User: The target is a CopG-family ribbon-helix-helix protein from Rothia kristinae: MSPDPIRRGRPPVSYDAQAGGESPFLNFTVPAEVIPQMQRAAGAAGQSRAAWTRHVLISGVQAQALPAEDPARGPATRVVNVRVPARLLDELQELADGTGVSRAAAARALVLDALAE

The starting antibody Fv is: VH: EVQLVESGGGVVQPGRSLRLSCAASGFTFSSAFMHWVRQAPGKGLEWVAVIWHNGRRKYYADSVKGRFTISRDNSKSTLYLQMNNLRAEDTAVYYCARSNVERIGSYIRINTEFRYWGQGTLVTVSS VL: QSVLTQPPSVSAAPGQKVTISCSGSSSNIENVYVSWYQQLPGTAPKLLIYDNNKRASGIPDRFSGSKSGTSATLGITGLQTGDEADYYCGTWDGAGSKYVFGGGTKLTVL

In silico complex, binder last:
């Protein structure tokens, strides 16, 4: 059993209810030390953490490639919750399916790979 | 050596159905993305459909959506195309083609190019 | 109409150079790898170029590929009569979740 429960971010306004409907949430987990690394990389790029994350995911989808191995070892206990265009979410799912991993694992691998650069 | 051999083509009347097969050998069929590509007489290539290696995703050209179904039987190393409600514009040579997922350095990449092609089977739709 | 636009024909003499263009968009050529195929008369197509500029196995180095923006180019030098064929560019099109070919270019070696 993981000692830390998977934590979900604050529930978004439902796209089914009234929100305008085109930016679903993507949730995935990373090791705790990755959060400040993402914030630092985003800051260096002049972006919010969410915007930086979306650009990393877009780059991976456009390349049609994932890291072959998860580059980080350690419990992925921290939730990243980011709004993404529905098309990007679908394209990320396609990449995950084609490479044999879950969408959450694909997102985590792309983020960790981007941080290792 | 990789081989892809199509069969099941023939002459049919409009509105009828036909099922194409592609027998694959010389590679691990269950690791390949499989495609149908067609070419009307005197015309260019038209991509028709793809089925992913595990069968979990299928995509179709707009011209065939709702009428054609791509499928595979990995235990028989065989790709299929079920063609329903055939029209004159479906007249073409139908090719079976392969693309793959490839390890390139430290990455796994979905490749979309067709490295291997069959010889084609002719489907003629006419009254 | 083809999503990817190629000239319908090109011609040149043996020994000369020819280029074949392929024009597309941001949903394909600009952001996705481009491939080129040769189809000799009466035969199935075969892969010439993949990943924009890499030659497939057994393809001589007088065939080359390049890409800039939404346009790709196949180059053929030292033309031989055996190069007479139809040539197609192709890419995955992310906007439509489909593969697209150019309309094809007939090369005549005069």
């Amino acid at each position: 059993m993981s000692p830390d429960p998977i934590r979900r971010g604050r529930p978004p306004v439902s796209y089914d209810a009234q929100a305008g409907g085109e930016s679903p949430f993507l949730n995935f987990t990373v090791p705790a030390e990755v959060i400040p690394q993402m914030q630092r990389a985003a800051g260096a790029a002049g972006q919010s953490r969410a915007a930086w994350t979306r650009h990393v995911l877009i780059s991976g989808v456009q390349a049609q490639a994932l890291p072959a191995e998860d580059p980080a070892r350690g419990p992925a206990t921290r939730v990243v919750n980011v709004r993404v265009p529905a098309r990007l979410l679908d394209e990320l799912q396609e990449l995950a399916d084609g490479t044999g991993v879950s969408r959450a694992a694909a997102a985590r691998a792309l983020v960790l790979d981007a941080l290792a650069e | 050596e990789v081989q892809l051999v199509e069969s099941g083509g023939g002459v049919v009347q409009p509105g009828r159905s036909l099922r194409l097969s592609c027998a694959a050998s010389g590679f691990t069929f269950s690791s390949a993305f499989m495609h149908w590509v067609r070419q009307a007489p005197g015309k260019g290539l038209e991509w028709v459909a793809v089925i992913w290696h595990n069968g979990r995703r299928k995509y179709y050209a707009d011209s065939v959506k709702g009428r054609f179904t791509i499928s595979r039987d990995n235990s028989k190393s065989t790709l299929y195309l079920q063609m329903n409600n055939l029209r004159a514009e479906d007249t073409a040579v139908y090719y079976c083609a392969r693309s793959n997922v490839e390890r390139i350095g430290s990455y796994i990449r979905i490749n979309t190019e067709f490295r291997y092609w069959g010889q084609g089977t002719l489907v003629t739709v006419s009254s | 109409q083809s999503v990817l636009t190629q000239p319908p024909s090109v011609s040149a003499a043996p020994g000369q150079k020819v280029t074949i263009s392929c024009s597309g968009s941001s949903s394909n050529i600009e952001n996705v790898y481009v491939s080129w195929y040769q189809q000799l008369p009466g035969t199935a197509p075969k892969l010439l170029i993949y990943d924009n500029n890499k030659r497939a196995s057994g393809i001589p180095d007088r065939f080359s590929g390049s890409k800039s923006g939404t346009s790709a180019t196949l180059g053929i030098t030292g033309l031989q009569t055996g190069d007479e064929a139809d040539y197609y560019c192709g890419t995955w099109d992310g906007a439509g979740s489909k593969y697209v070919f150019g309309g094809g270019t007939k090369l005549t070696v005069l």

How does it sit?

Reply: Numbering each chain sequentially, heavy-chain Ser106, Ile108 and Ile110 in CDR-H3 pair backbone to backbone with target Ala68, Leu66 and Gln64. Heavy-chain Trp52, Arg57 and Tyr59 meet the target helix around Glu94 and Asp97. All structures and outcomes here are computed predictions, untested by experiment.

User: Light-chain Asp93 has no steady target contact. If the design acquires Asp93Leu, which way does binding move?

Reply: Upward, by prediction, making this the running best. Leucine makes no steady contact either, but heavy-chain Tyr107 gains target Asp4 and light-chain Ala95 gains target Glu91, so the effect may be indirect.

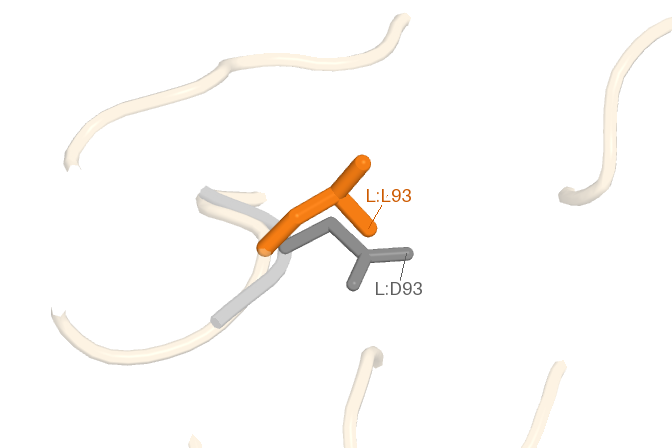
Light-chain Asp93Leu, old side chain gray and new orange, with no target residue (otherwise blue) near enough to draw. The close-ups each come from a single predicted structure, whose polar contacts are dashed; the text follows the consensus of the predictions, so the two can differ.

User: Light-chain Trp92 rests against target Gln64. Does Trp92Asn make the association less stable?

Reply: No, it is predicted to become more stable, and the edit stays. Asparagine hydrogen-bonds to target Gln64, whose amide may prefer a small polar partner to a bulky ring.

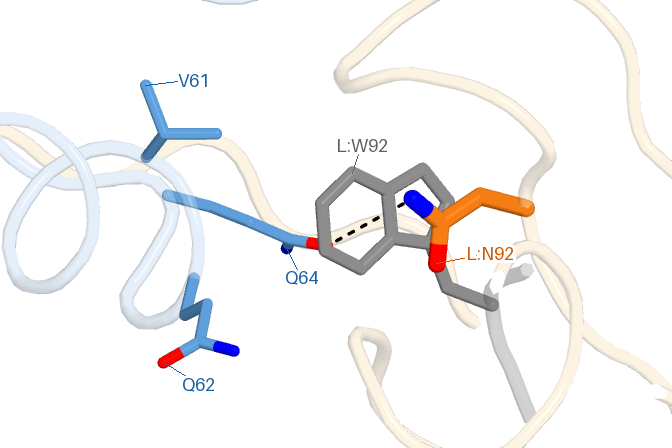
Light-chain Trp92Asn with target Val61, Gln62 and Gln64.

User: Heavy-chain Tyr107 lies against target Asp4, Pro5, Ile6, Leu66 and Pro67 and hydrogen-bonds to target Asp113. What is the net effect of Tyr107Asn?

Reply: A large predicted loss in binding, so tyrosine stays. The variant has no reliable placement on the target. Asparagine is probably too small and polar to replace the ring.

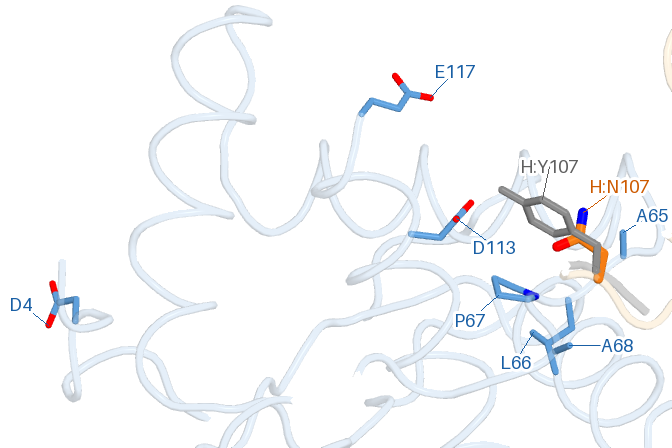
Heavy-chain Tyr107Asn with target Leu66, Pro67 and Asp113.

User: At that same tyrosine, is heavy-chain Tyr107Phe bad news for binding?

Reply: Yes, modelled binding suffers, though less, and the edit is dropped. Phenylalanine keeps the packing but loses the hydrogen bond to target Asp113. Together, these variants suggest that ring and hydroxyl both contribute.

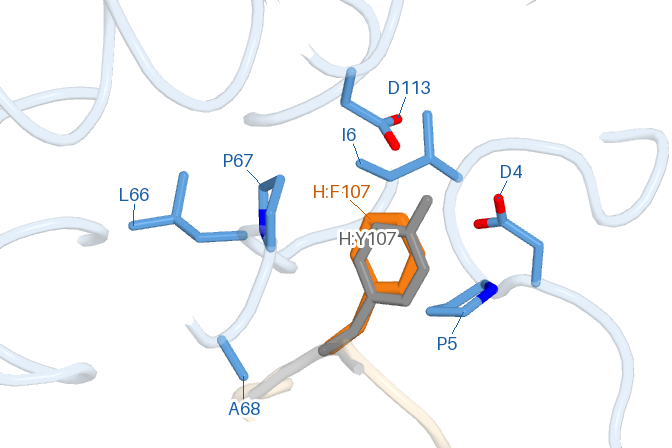
Heavy-chain Tyr107Phe with target Ile6, Pro67 and Asp113.

User: Light-chain Ala95 touches target Gln64. Would Ala95Val give a stronger or weaker binder?

Reply: Stronger, as computed, and it joins the running best. Valine meets target Leu95 and makes a backbone hydrogen bond with target Glu94. Its extra methyl groups plausibly cover more nonpolar surface on the helix.

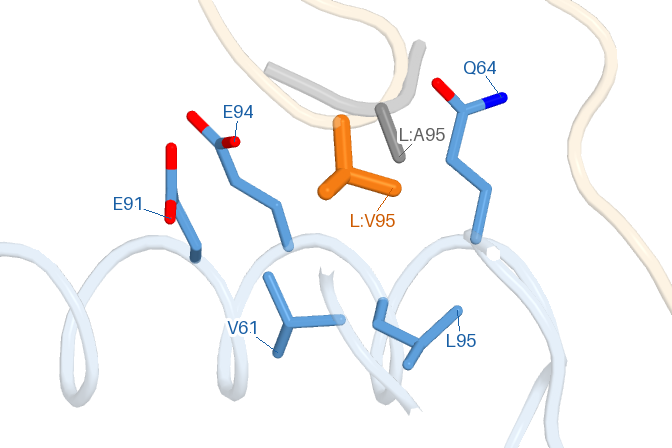
Light-chain Ala95Val with target Gln64, Glu94 and Leu95.

User: Heavy-chain Ile110 pairs with target Gln64 and nestles against target Leu95, Gly98 and Thr99. Where does binding go with Ile110Thr?

Reply: Sharply downward, by prediction, so isoleucine remains. No dependable bound structure emerges. Threonine is also branched, but it is shorter and likely puts a hydroxyl where hydrocarbon fits better.

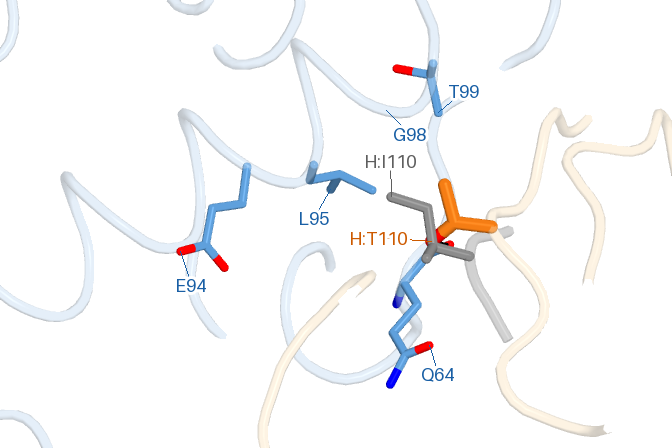
Heavy-chain Ile110Thr with target Leu95, Gly98 and Thr99.

User: Heavy-chain Val101 grazes target Gly98. Does Val101Ile destabilize the association?

Reply: No, predicted stability is about the same, and valine is retained. Isoleucine also just brushes target Gly98, so the added carbon seems to contribute little, although light-chain Asn31 picks up target Tyr15.

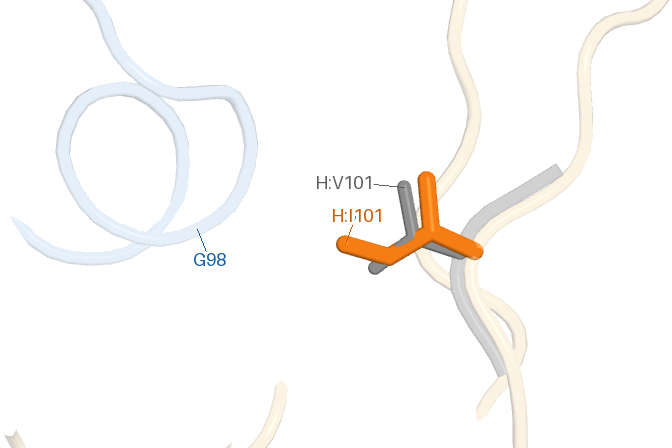
Heavy-chain Val101Ile with target Gly98.

User: Heavy-chain Tyr59 hydrogen-bonds to target Glu94, heavy-chain Arg109 contacts target Ala63 through Ala65, and light-chain Ser27 skims target Arg87. What is the net effect of heavy-chain Tyr59Arg and Arg109Thr with light-chain Ser27Phe?

Reply: A large computed loss, and none is kept. The variant's position on the target is uncertain. Lost hydrogen bonds could be responsible, but no single edit can be blamed.

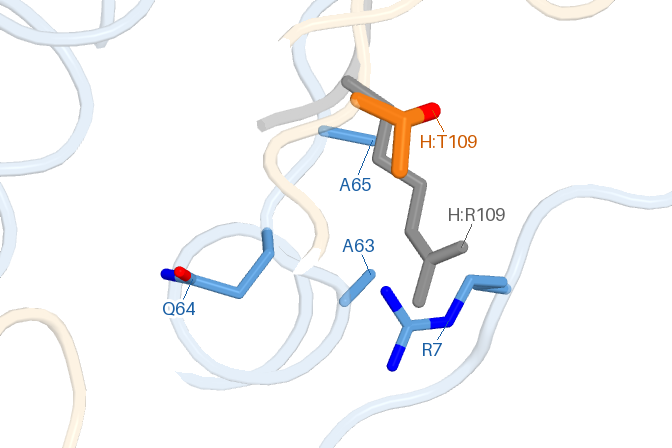
Heavy-chain Arg109Thr with target Ala63, Gln64 and Ala65.

User: Light-chain Tyr33 leans on target Ala63 and Gln64, while heavy-chain Val101 and Ile110 border target Gly98. Is light-chain Tyr33Asp with heavy-chain Val101Ala and Ile110Gln bad news?

Reply: Yes, predicted binding suffers badly, and the running best stands. No trustworthy arrangement is found. A polar residue at heavy-chain 110 may again be the trouble, though the other edits could matter too.

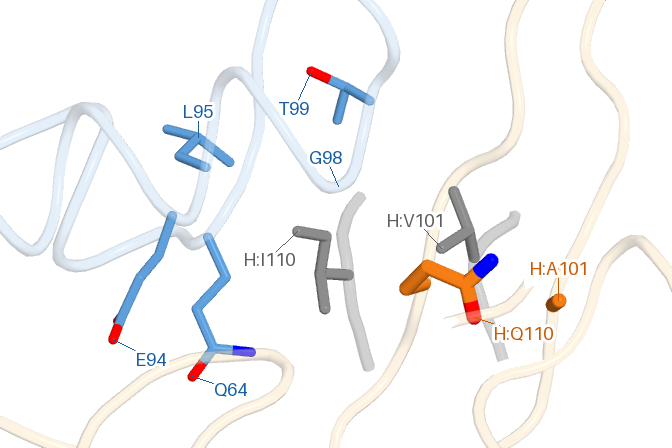
Heavy-chain Ile110Gln and Val101Ala, overlaid on the earlier pose, with target Leu95, Gly98 and Thr99.

User: Heavy-chain Ser106 and Ile108 pair with the target backbone, and heavy-chain Arg109 hydrogen-bonds to it at Ala63. Would Ser106Gly, Ile108Leu and Arg109Lys together bind more strongly or weakly?

Reply: More strongly, by prediction, and all three carry forward. The backbone pairing survives, and leucine touches target Ala68 and Thr99 as isoleucine does. Lysine lies against target Ile6 and Ala65, while light-chain Tyr33 takes over the bond to target Ala63. The loop may settle more comfortably, but the credit cannot be divided.

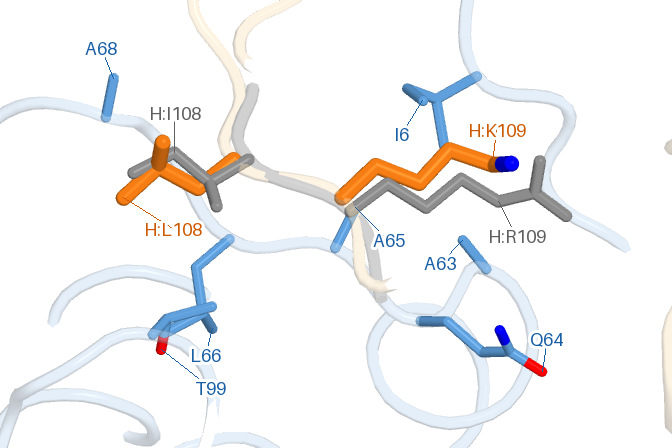
Heavy-chain Ile108Leu and Arg109Lys with target Ile6, Ala65, Leu66 and Thr99.

User: Heavy-chain Trp52 covers target Glu94, Asp97 and Gly98. Which way does Trp52Leu move binding?

Reply: Steeply downward, as modelled, so tryptophan stays. Leucine reaches only target Asp97, and heavy-chain His53 loses a hydrogen bond to the backbone of target Gly98. The broad ring probably both spans the helix and supports its neighbours.

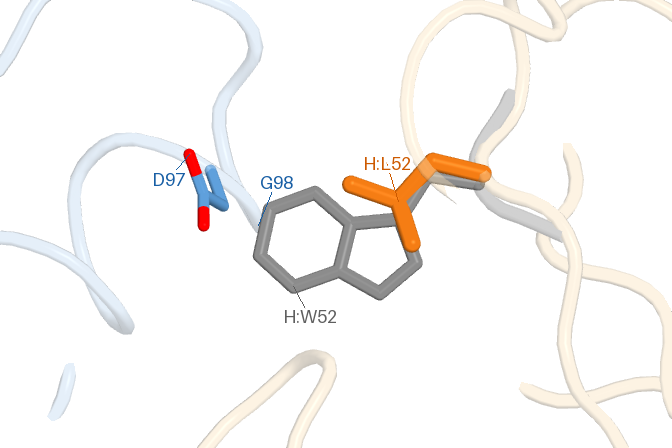
Heavy-chain Trp52Leu, the old binder overlaid on the new pose, with target Asp97 and Gly98.

User: Heavy-chain Ile104 touches target Pro5, heavy-chain Lys109 touches target Ile6 and Ala65, and light-chain Ser97 grazes target Glu94. Do heavy-chain Ile104Trp and Lys109Trp with light-chain Ser97His make the association less stable?

Reply: Yes, far less stable by prediction, and all are discarded. With no credible complex to inspect, crowding by the larger rings is only a guess.

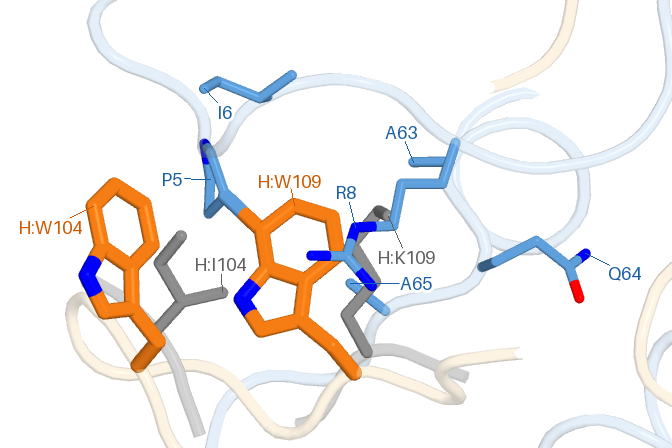
Heavy-chain Lys109Trp and Ile104Trp with target Pro5, Ile6 and Ala65.

User: Heavy-chain Gly106 pairs with target Ala68. What is the net effect of Gly106Asp?

Reply: Essentially none is predicted, so glycine remains. The backbone hydrogen bond persists with serine, glycine or aspartate, suggesting that the side chain matters little here.

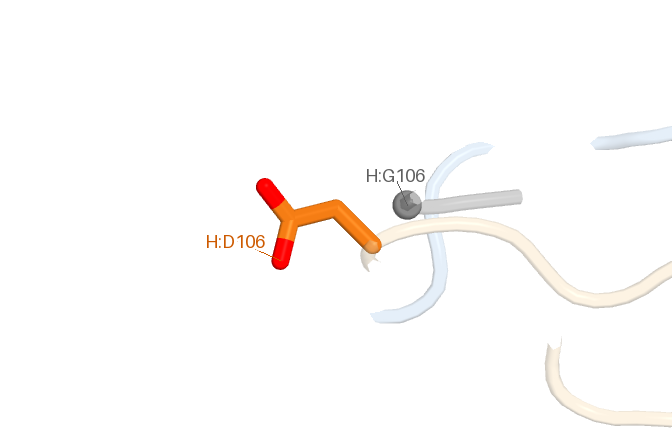
Heavy-chain Gly106Asp, with no target residue near enough to draw.

User: Heavy-chain Arg57 forms a salt bridge with target Asp97, while heavy-chain Ile110 and light-chain Val95 share target Leu95. Are heavy-chain Arg57Lys and Ile110Ser with light-chain Val95His bad news?

Reply: Yes, expected binding falls steeply, and none is adopted. The variant cannot be placed with confidence. Losing nonpolar cover on target Leu95 would fit the earlier variants, but this combination isolates no cause.

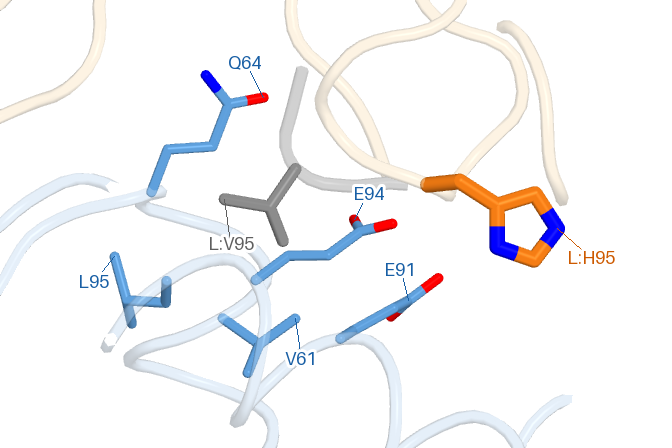
Light-chain Val95His, overlaid on the earlier pose, with target Glu91, Glu94 and Leu95.

User: Light-chain Gly96 only just reaches target Glu94. Would Gly96Arg give a stronger or weaker binder?

Reply: Much weaker, by prediction, so glycine stays. Arginine makes a backbone hydrogen bond with target Glu94 but no salt bridge. Heavy-chain Tyr107 gains target Asp4 and Pro5, yet heavy-chain Lys109 loses target Ile6, light-chain Asn31 loses target Gln62, and light-chain Tyr33 loses its bond to target Ala63. The added bulk may shift the neighbouring loops.

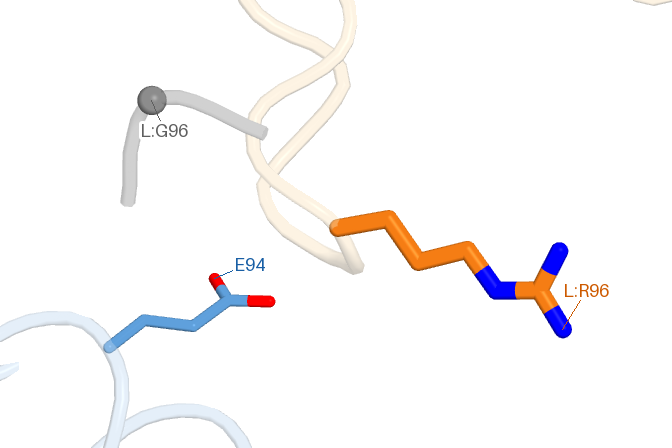
Light-chain Gly96Arg, the old binder overlaid on the new pose, with target Glu94.

User: Which design is best overall?

Reply: The one with light-chain Trp92Asn, Asp93Leu and Ala95Val and heavy-chain Ser106Gly, Ile108Leu and Arg109Lys. It is predicted to bind far better than the start, with a confidently modelled interface.

Its sequence is: VH: EVQLVESGGGVVQPGRSLRLSCAASGFTFSSAFMHWVRQAPGKGLEWVAVIWHNGRRKYYADSVKGRFTISRDNSKSTLYLQMNNLRAEDTAVYYCARSNVERIGGYLKINTEFRYWGQGTLVTVSS VL: QSVLTQPPSVSAAPGQKVTISCSGSSSNIENVYVSWYQQLPGTAPKLLIYDNNKRASGIPDRFSGSKSGTSATLGITGLQTGDEADYYCGTNLGVGSKYVFGGGTKLTVL

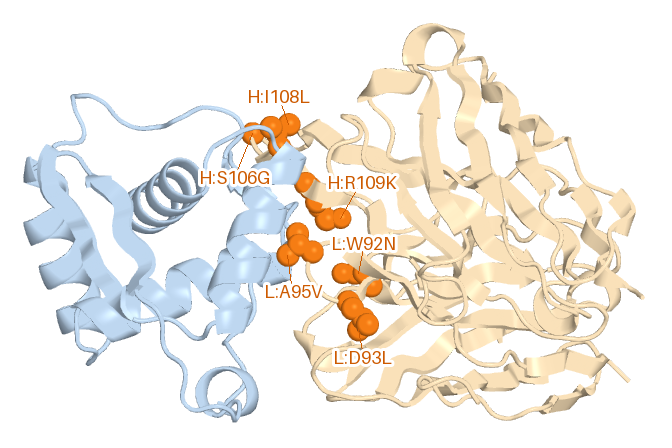
The whole final complex, target pale blue and binder pale orange, with side chains that differ from the start as orange spheres.

User: What does this target want from a binder?

Reply: The predictions favor a CDR-H3 backbone paired along target Gln64 to Ala68, with two side chains as anchors. Heavy-chain Tyr107 supplies a ring for packing and a hydroxyl for target Asp113, and heavy-chain Ile110 supplies hydrocarbon for target Leu95, Gly98 and Thr99.

On the helix, they favor the broad ring of heavy-chain Trp52 and a compact nonpolar residue such as light-chain Val95. Heavy-chain Arg57 and Tyr59 meet the helix's acidic residues, though neither is varied alone. Target Gln64 appears to suit a small hydrogen-bonding partner at light-chain 92, and leucine is favored over aspartate at light-chain 93 despite making no steady contact.

Heavy-chain 101 and 106 tolerate some change. The predictions argue against polar residues at heavy-chain 110, trimming the aromatics at heavy-chain 52 or 107, and arginine at light-chain 96.